Nanobody substitutions against the acyl carrier protein AcpXL

Target, bacterial AcpXL: MNVNEVYPKVSEIIADVLVIDQDDVTVDKSLIMDLGAESIDFLDLVFQLEKEFKIKIPRGQLEKNARGDLAEDEFEKGGALTERGLAALKSYLSEVPAERFKTNMKVNEIPMLFTVETFCKLVVSALQEQQAVEALA

Starting nanobody, numbered sequentially along the chain: QVQLVESGGGLVQAGGSLRLSCTASGRTLSDYLMAWFRQAPGKEREFLATVIWGTGTTYYMDSVKGRFTISRDKGKNTVYLQMDSLKPEDTAVYYCTAFSPAYLLSEYWGQGTQVTVSS

Predicted starting complex, target first:
């Protein structure tokens, strides 16, 4: 499974959760900045994606993956990303255009970066993880 | 990291009431979504209600709307679930949760507290 294969259903679910036209839900759109999502909508969205794809999207997976090998104080201090933390976040959220990342970016601003493609990648990753677990069973 | 400790569970007669408490420690809860879930034997965990820590805005599932009230006390770093008109089908382990909108719902869970509603 890849982003292109999951996108039609992911975009449909996003449109349903946010009560917007599916034609507006393109891969580059930020859910908060472009599509009007609030942070509470992410909870509903993740649950609907899990139901539709019959997957588990690990909560906290993005935090772990974005930080990588950095210690917490190497990633953020006082609620703001360090230079190394910002670089790691940019590397992980490669689908987000570089111009959307700010110097001195606050941790609570990170959700504004999440795009439709971000959610597609989460679904693909969860499907791959489920397949790997089933293969070992 | 955020640690959550639930209390207030127990045995109650149908039609009765209980108030669950969940005390948070560690990180400041600024824009976190605080929530209650439950899990009955042999069933999947069920979302019940959430409150946005900063604003106090609440959301409820239809199954508990009107019977359950979620609230928070910032001074005590505590979230509550007031459960009224309890039914035997409300019997479950109740979990307090915290979700950070940053990192797409980094989640923290308490150990759970048992609620048993007898007929």
């Amino acid at each position: 499974m890849n982003v292109n294969e999951v996108y039609p259903k992911v975009s449909e679910i996003i449109a349903d959760v946010l009560v917007i036209d599916q034609d507006d839900v393109t891969v580059d759109k930020s859910l908060i900045m472009d599509l009007g999502a609030e942070s509470i909508d992410f909870l509903d969205l993740v649950f609907q994606l899990e139901k539709e794809f019959k997957i588990k999207i690990p909560r906290g997976q993005l935090e772990k993956n974005a930080r990588g090998d950095l210690a917490e104080d190497e990633f953020e201090k006082g609620g703001a990303l360090t230079e190394r933390g910002l670089a790691a976040l940019k590397s992980y959220l490669s689908e987000v255009p570089a111009e959307r990342f700010k110097t001195n970016m606050k941790v609570n601003e990170i959700p504004m970066l999440f795009t439709v493609e971000t959610f597609c990648k989460l679904v693909v990753s969860a499907l791959q993880e489920q397949q790997a677990v089933e293969a070992l069973a | 990291q955020v640690q959550l400790v639930e209390s207030g569970g127990g045995l109650v007669q149908a039609g009765g009431s209980l108030r669950l408490s969940c005390t948070a420690s560690g990180r400041t809860l600024s824009d976190y979504l605080m929530a209650w879930f439950r899990q009955a034997p042999g069933k999947e965990r069920e979302f019940l209600a959430t409150v946005i820590w900063g604003t106090g805005t609440t959301y409820y599932m239809d199954s508990v709307k009107g019977r359950f009230t979620i609230s928070r006390d910032k001074g005590k770093n505590t979230v509550y679930l007031q459960m009224d008109s309890l039914k035997p089908e409300d019997t479950a382990v109740y979990y307090c949760t915290a979700f950070s909108p940053a990192y797409l719902l980094s989640e923290y869970w308490g150990q759970g507290t048992q609620v048993t509603v007898s007929s």

All structures and outcomes here were computed predictions, with nothing measured at the bench.

Step 1. Y103→S with Y108→G, both in CDR3, was predicted to underperform the template (the best design so far, here the starting nanobody). Y103 had packed against target L62, E63, F75, V107 and I110, while Y108 only grazed target E63. The variant could not be placed reliably and was dropped. Losing the broad ring at 103 was the likelier cause, although the substitutions were not separated.

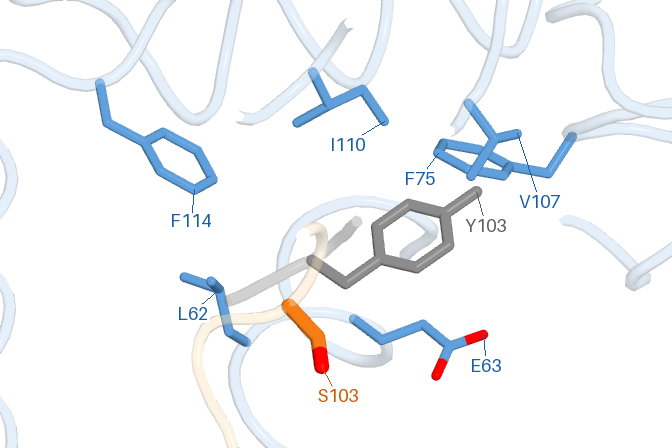
Y103→S near target L62, E63, F75, V107 and I110, with the old side chain gray, the new one orange and target residues blue. Only one of the repeated predictions is pictured each time, with dashes for its possible hydrogen bonds; a bond that most other predictions lack is treated as absent in the text.

Step 2. With P101→V and L105→Q in CDR3, predicted recognition of the target improved greatly. Proline had touched target S39, and valine also reached F42 and P111. L105 had lain on target F42, L43 and V46, whereas glutamine turned to G60 and L62 and hydrogen-bonded to the backbone of Q61 and L62. Binder F99 and L104 took up contacts on the vacated patch, suggesting that the loop had gained a polar anchor while keeping that hydrophobic surface covered. This became the template.

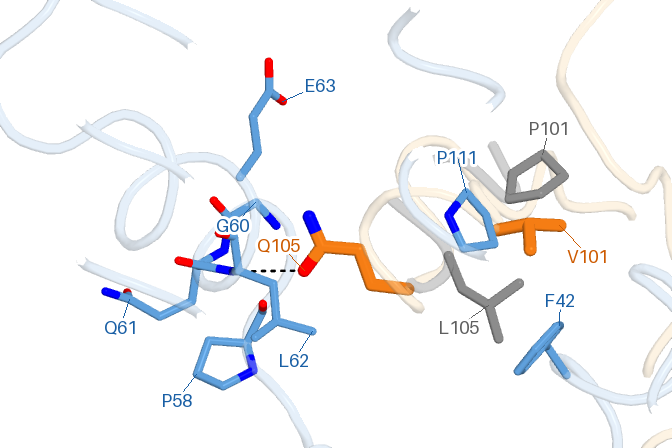
L105→Q and P101→V among target F42, G60, Q61, L62 and P111.

Step 3. F99→Y and V101→L came next, and the prediction was much weaker binding. In CDR3, F99 had covered target F42, L43 and V46, and V101 had met S39, F42 and P111. No dependable pose emerged, and the template was kept. A hydroxyl on a nonpolar patch could have been costly, as could the longer leucine.

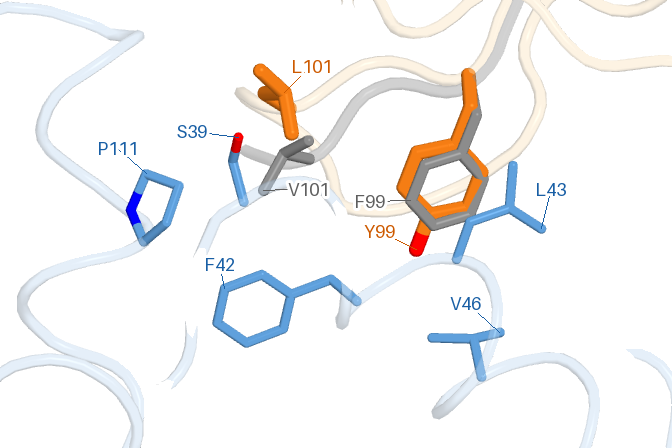
F99→Y and V101→L, overlaid on the earlier pose, near target S39, F42, L43, V46 and P111.

Step 4. L33→T in CDR1 and Y59→S in CDR2, placed in the template, shifted predicted binding unfavorably. L33 had packed on target I40 and L43, but threonine barely reached L43. Serine kept the contact with target I40 but lost tyrosine's packing and hydrogen bond with D44. Framework F47 of the binder also lost contact with the target's own F47. The shorter side chains apparently left this helix less well covered, and neither was retained.

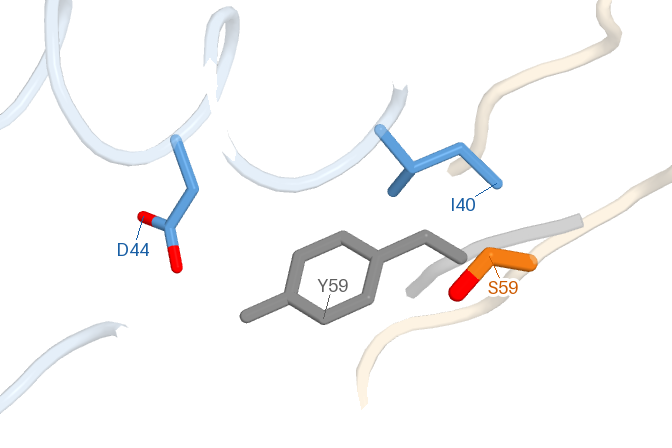
Y59→S beside target I40 and D44.

Step 5. The I52→T and A102→Y substitutions reduced predicted affinity. In CDR2, threonine touched target I40 just as isoleucine had. In CDR3, tyrosine extended alanine's contact with target V107 to N108 and P111, but binder V101 lost P111, and binder Y103 lost F75 and V107. The large ring may have gained its contacts at its neighbors' expense. The template stood.

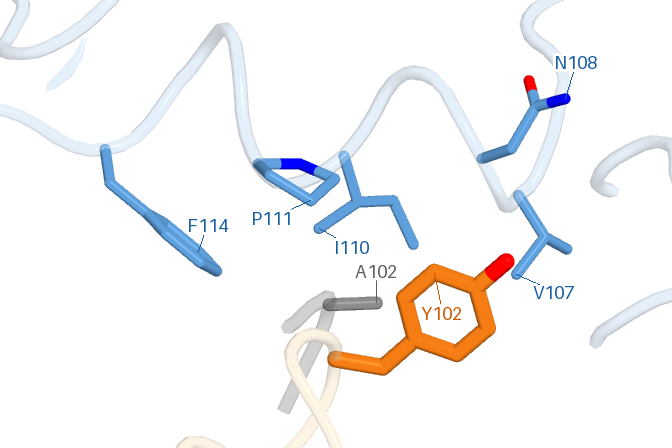
A102→Y near target V107, N108, I110 and P111.

Step 6. V101→S and Y103→K were assessed, and the modelled binder underperformed the template. Valine had rested on target S39, F42 and P111, and tyrosine on E63, F75 and V107. The nanobody adopted a different pose, with serine just brushing target A132 and lysine holding no consistent contact. Polar replacements seemed unable to keep CDR3 on this largely hydrophobic surface and were discarded.

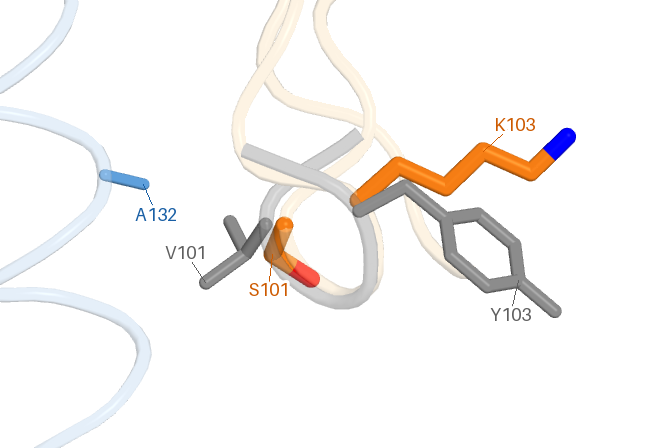
Y103→K and V101→S with target A132, the old binder overlaid on the new pose.

Step 7. Y59→G with L104→T stood far below the template in predicted binding. Y59 had contacted target I40 and hydrogen-bonded to D44, while L104 in CDR3 sat among target F42, V46, F114 and F119. The variant had no trustworthy placement and was set aside. Glycine removed a whole side chain, and threonine was probably too short and polar for the hydrophobic pocket.

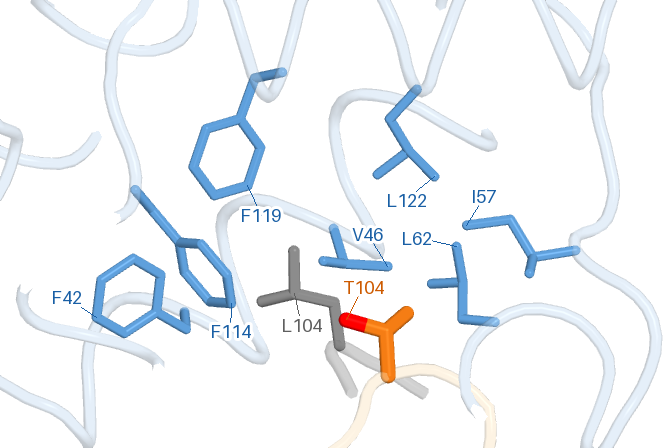
L104→T, overlaid on the earlier pose, among target F42, V46, F114, F119 and L122.

Step 8. Once V101→P and A102→I were made, predicted recognition improved. The restored proline touched only target S39, giving up F42 and P111. Isoleucine spread from target V107 to N108, I110 and P111, and binder L104 regained target L122. Binder Y103 lost target F75 and V107, and Q105 lost its hydrogen bond to L62. A compact, branched hydrophobe plausibly fitted the V107 patch well enough to offset these losses, though proline may have helped by stiffening the loop. The pair entered the template.

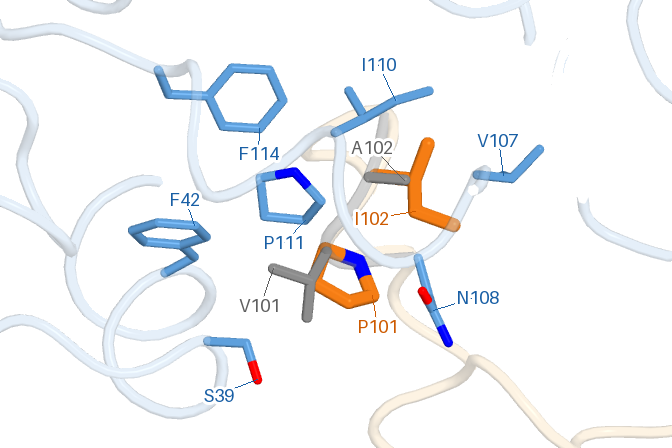
A102→I and V101→P near target S39, V107, N108, I110 and P111.

Step 9. For R27→N and A35→K, both in CDR1, the prediction was sharply reduced binding. R27 had formed a salt bridge with target E72, and A35 had lightly touched target L43. No convincing complex formed, so the template stayed. Asparagine could not supply the charge, and lysine may have forced a long, charged side chain into a tight nonpolar space.

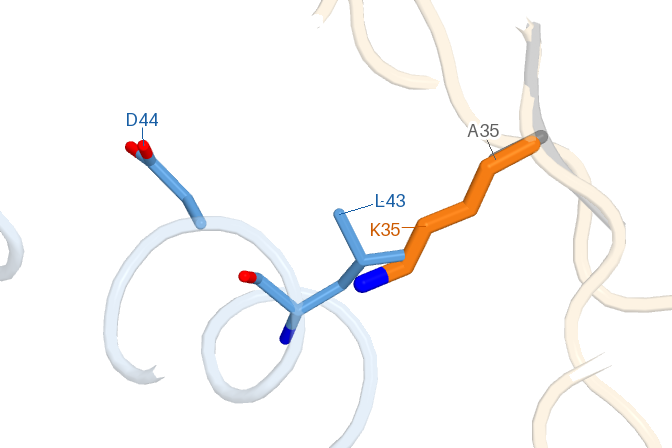
A35→K, overlaid on the earlier pose, beside target L43 and D44.

Step 10. Introducing Y59→F and P101→M moved predicted binding in an unfavorable direction. Phenylalanine still packed on target I40 but lacked the hydroxyl that had bonded to D44. Methionine, like proline, met only target S39, while binder I102 lost target P111 and L104 lost V46. Either the missing hydrogen bond or a looser CDR3 could have accounted for the decline. Neither substitution was kept.

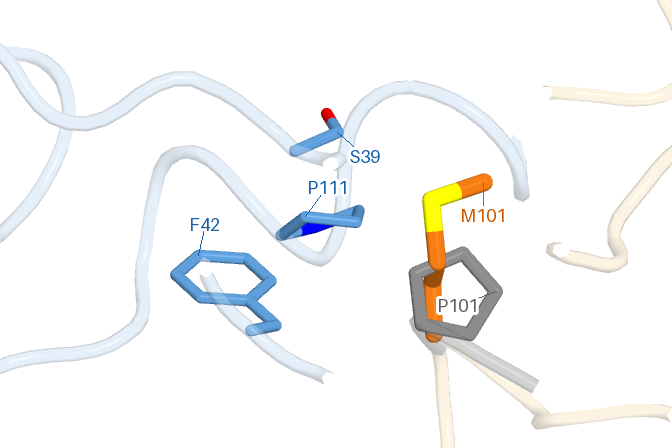
P101→M near target S39, F42 and P111.

Step 11. The R27→T and A35→I substitutions greatly lowered predicted affinity. Threonine could not replace the salt bridge to target E72, and isoleucine added bulk where alanine had grazed target L43. The pose was unresolved, and the template was unchanged. As in step 9, lost charge and possible crowding came together, so neither could be singled out.

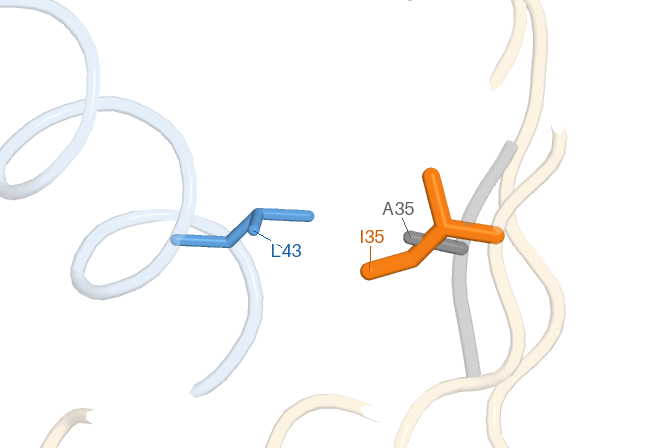
A35→I beside target L43.

Step 12. Given I102→L and L104→M, the binder fell far short of the template in the prediction. I102 had covered target V107, N108, I110 and P111, and L104 had engaged F42, V46, F114, F119 and L122. Although both replacements were hydrophobic and similar in size to the originals, no reliable pose was found and they were dropped. This suggested that shape mattered at one or both sites.

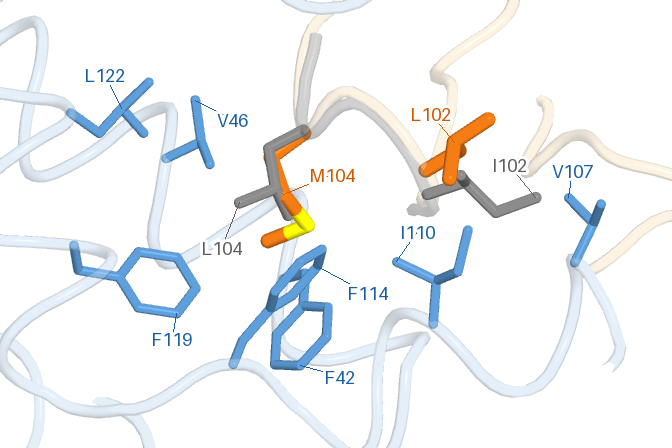
L104→M and I102→L, overlaid on the earlier pose, near target F42, V46, V107, I110, F114 and F119.

Step 13. L33→A with Y59→N ranked far behind the template for predicted binding. L33 had packed on target I40 and L43, and Y59 had packed on I40 and bonded to D44. The variant could not be positioned with confidence and was not adopted. Alanine offered little surface, and asparagine, though able to donate a hydrogen bond, probably lacked tyrosine's reach.

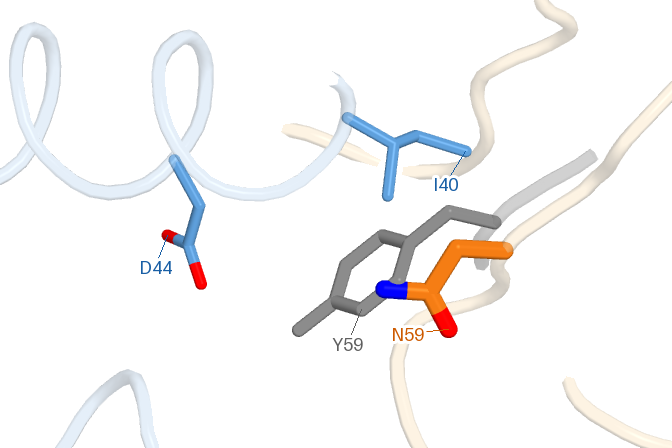
Y59→N beside target I40 and D44.

Step 14. After R27→P and S106→Q, predicted recognition deteriorated severely. R27 had paired with target E72, whereas S106 in CDR3 had only skimmed target R59. No credible pose resulted, and the template held. Loss of the salt bridge was shared with steps 9 and 11, but proline could also have distorted CDR1, and glutamine could have crowded CDR3.

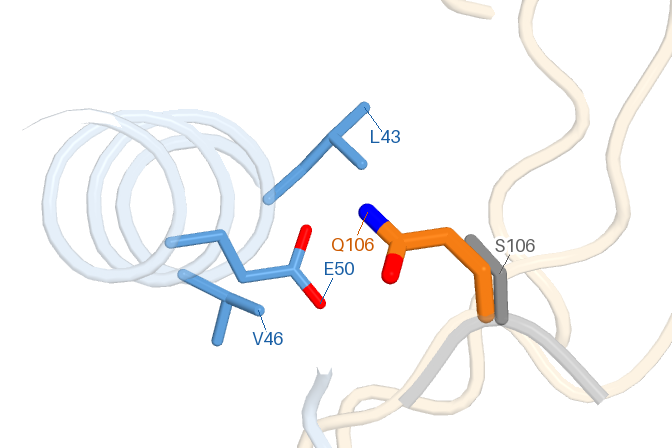
S106→Q near target L43, V46 and E50.

Step 15. I52→S and G54→D were examined in CDR2 and were predicted to enhance binding. Isoleucine had packed on target I40, which serine only brushed, and neither residue at 54 made a stable contact. Binder T57 newly packed on I40, while L104 lost target L122. CDR2 may have settled differently around I40, but the contacts did not clearly explain the gain. Both substitutions were carried into the template.

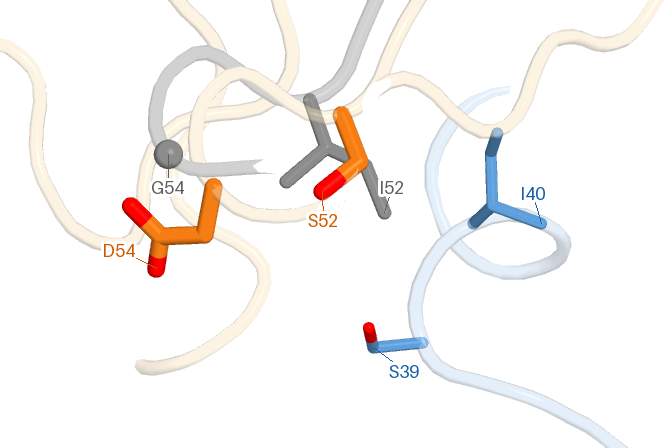
I52→S and G54→D near target S39 and I40.

Step 16. P101→V and Q105→L, built into the template, shifted modelled binding for the worse. Valine touched only target S39, as proline had. Leucine exchanged glutamine's contact with target G60 for R59 and L62. Binder L104 regained target L122 but lost V46, and I102 lost N108. Valine had also been part of the gain in step 2, so the two steps together hinted that glutamine was the better fit at 105. The template was retained.

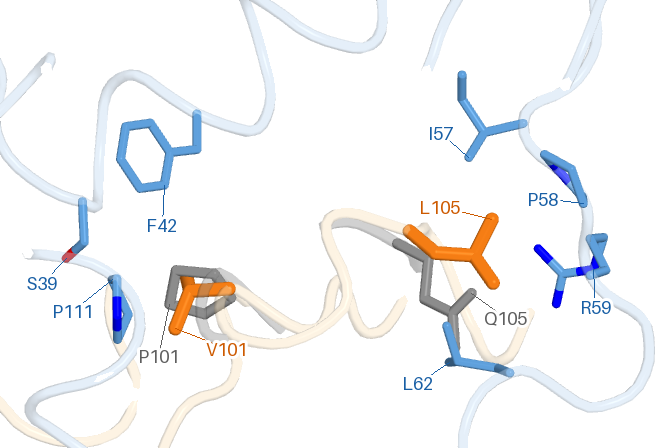
Q105→L and P101→V near target S39, F42, R59 and L62.

Step 17. The P101→A and I102→G substitutions cut predicted affinity heavily. P101 had met target S39, and I102 had spanned V107, N108, I110 and P111. The variant lacked a well-defined pose and was dropped. Removing the packing at 102 while making both positions more flexible probably left CDR3 poorly seated.

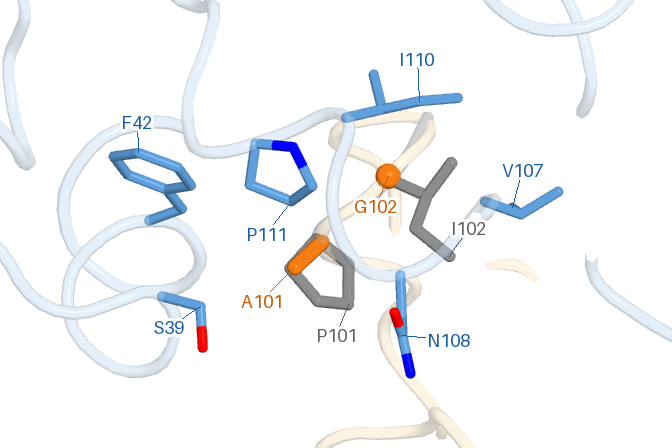
I102→G and P101→A near target S39, V107, N108, I110 and P111.

Step 18. With Y59→F and P101→K, the binder was predicted to perform below the template. Phenylalanine kept the packing on target I40 and D44 but lost the hydrogen bond, and lysine touched only target S39. Binder Y103 gained target L62 and L104 gained L122, while I102 lost N108 and L104 lost V46. As in step 10, the missing hydroxyl and the loss of proline were both plausible causes. The template stayed.

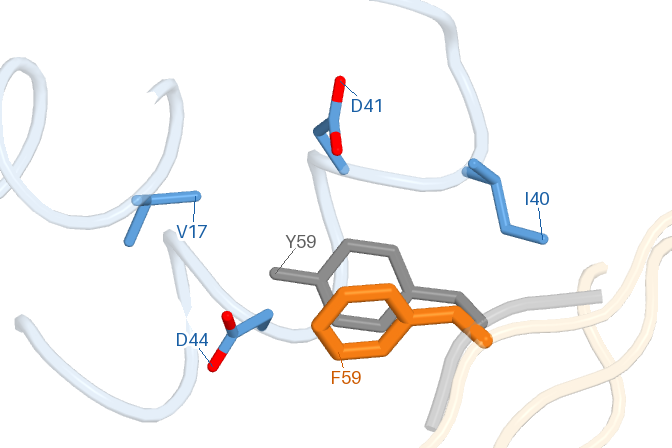
Y59→F beside target I40, D41 and D44.

The best design overall was the template from step 15, carrying I52→S, G54→D, A102→I and L105→Q. It had a confidently modelled interface and was predicted to bind far better than the starting nanobody.

Final sequence: QVQLVESGGGLVQAGGSLRLSCTASGRTLSDYLMAWFRQAPGKEREFLATVSWDTGTTYYMDSVKGRFTISRDKGKNTVYLQMDSLKPEDTAVYYCTAFSPIYLQSEYWGQGTQVTVSS

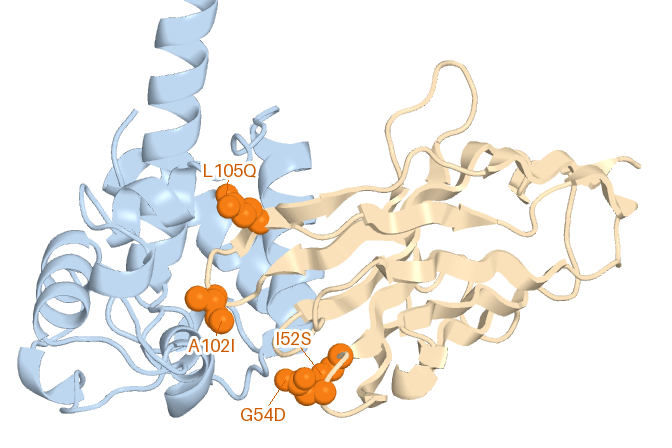
The final complex, with the target pale blue, the binder pale orange and side chains that differ from the start as orange spheres.

The predictions favored closely fitted hydrophobic side chains in CDR3: F99 on target F42, L43 and V46, L104 in the pocket of target F42, V46, F114 and F119, and branched I102 on target V107 to P111. Around these, they favored proline or valine at binder 101, tyrosine at 103, and glutamine at 105 beside the target's G60 loop. The target helix bearing I40, L43, D44 and F47 was covered by binder L33, F37, F47 and Y59, with the tyrosine hydroxyl bonding to D44. Binder S52 and D54 were favored as a pair. Keeping binder R27 and a small residue at 35 also looked prudent, although the salt bridge to target E72 was not among the final contacts.

The predictions disfavored pairs that shortened binder 33 or 104, removed the tyrosine at 59 or 103, or put glycine, leucine or tyrosine at 102. Even conservative hydrophobic swaps at 102 and 104 fared badly together. Every substitution was tried with a partner, so these preferences for single positions remained inferences.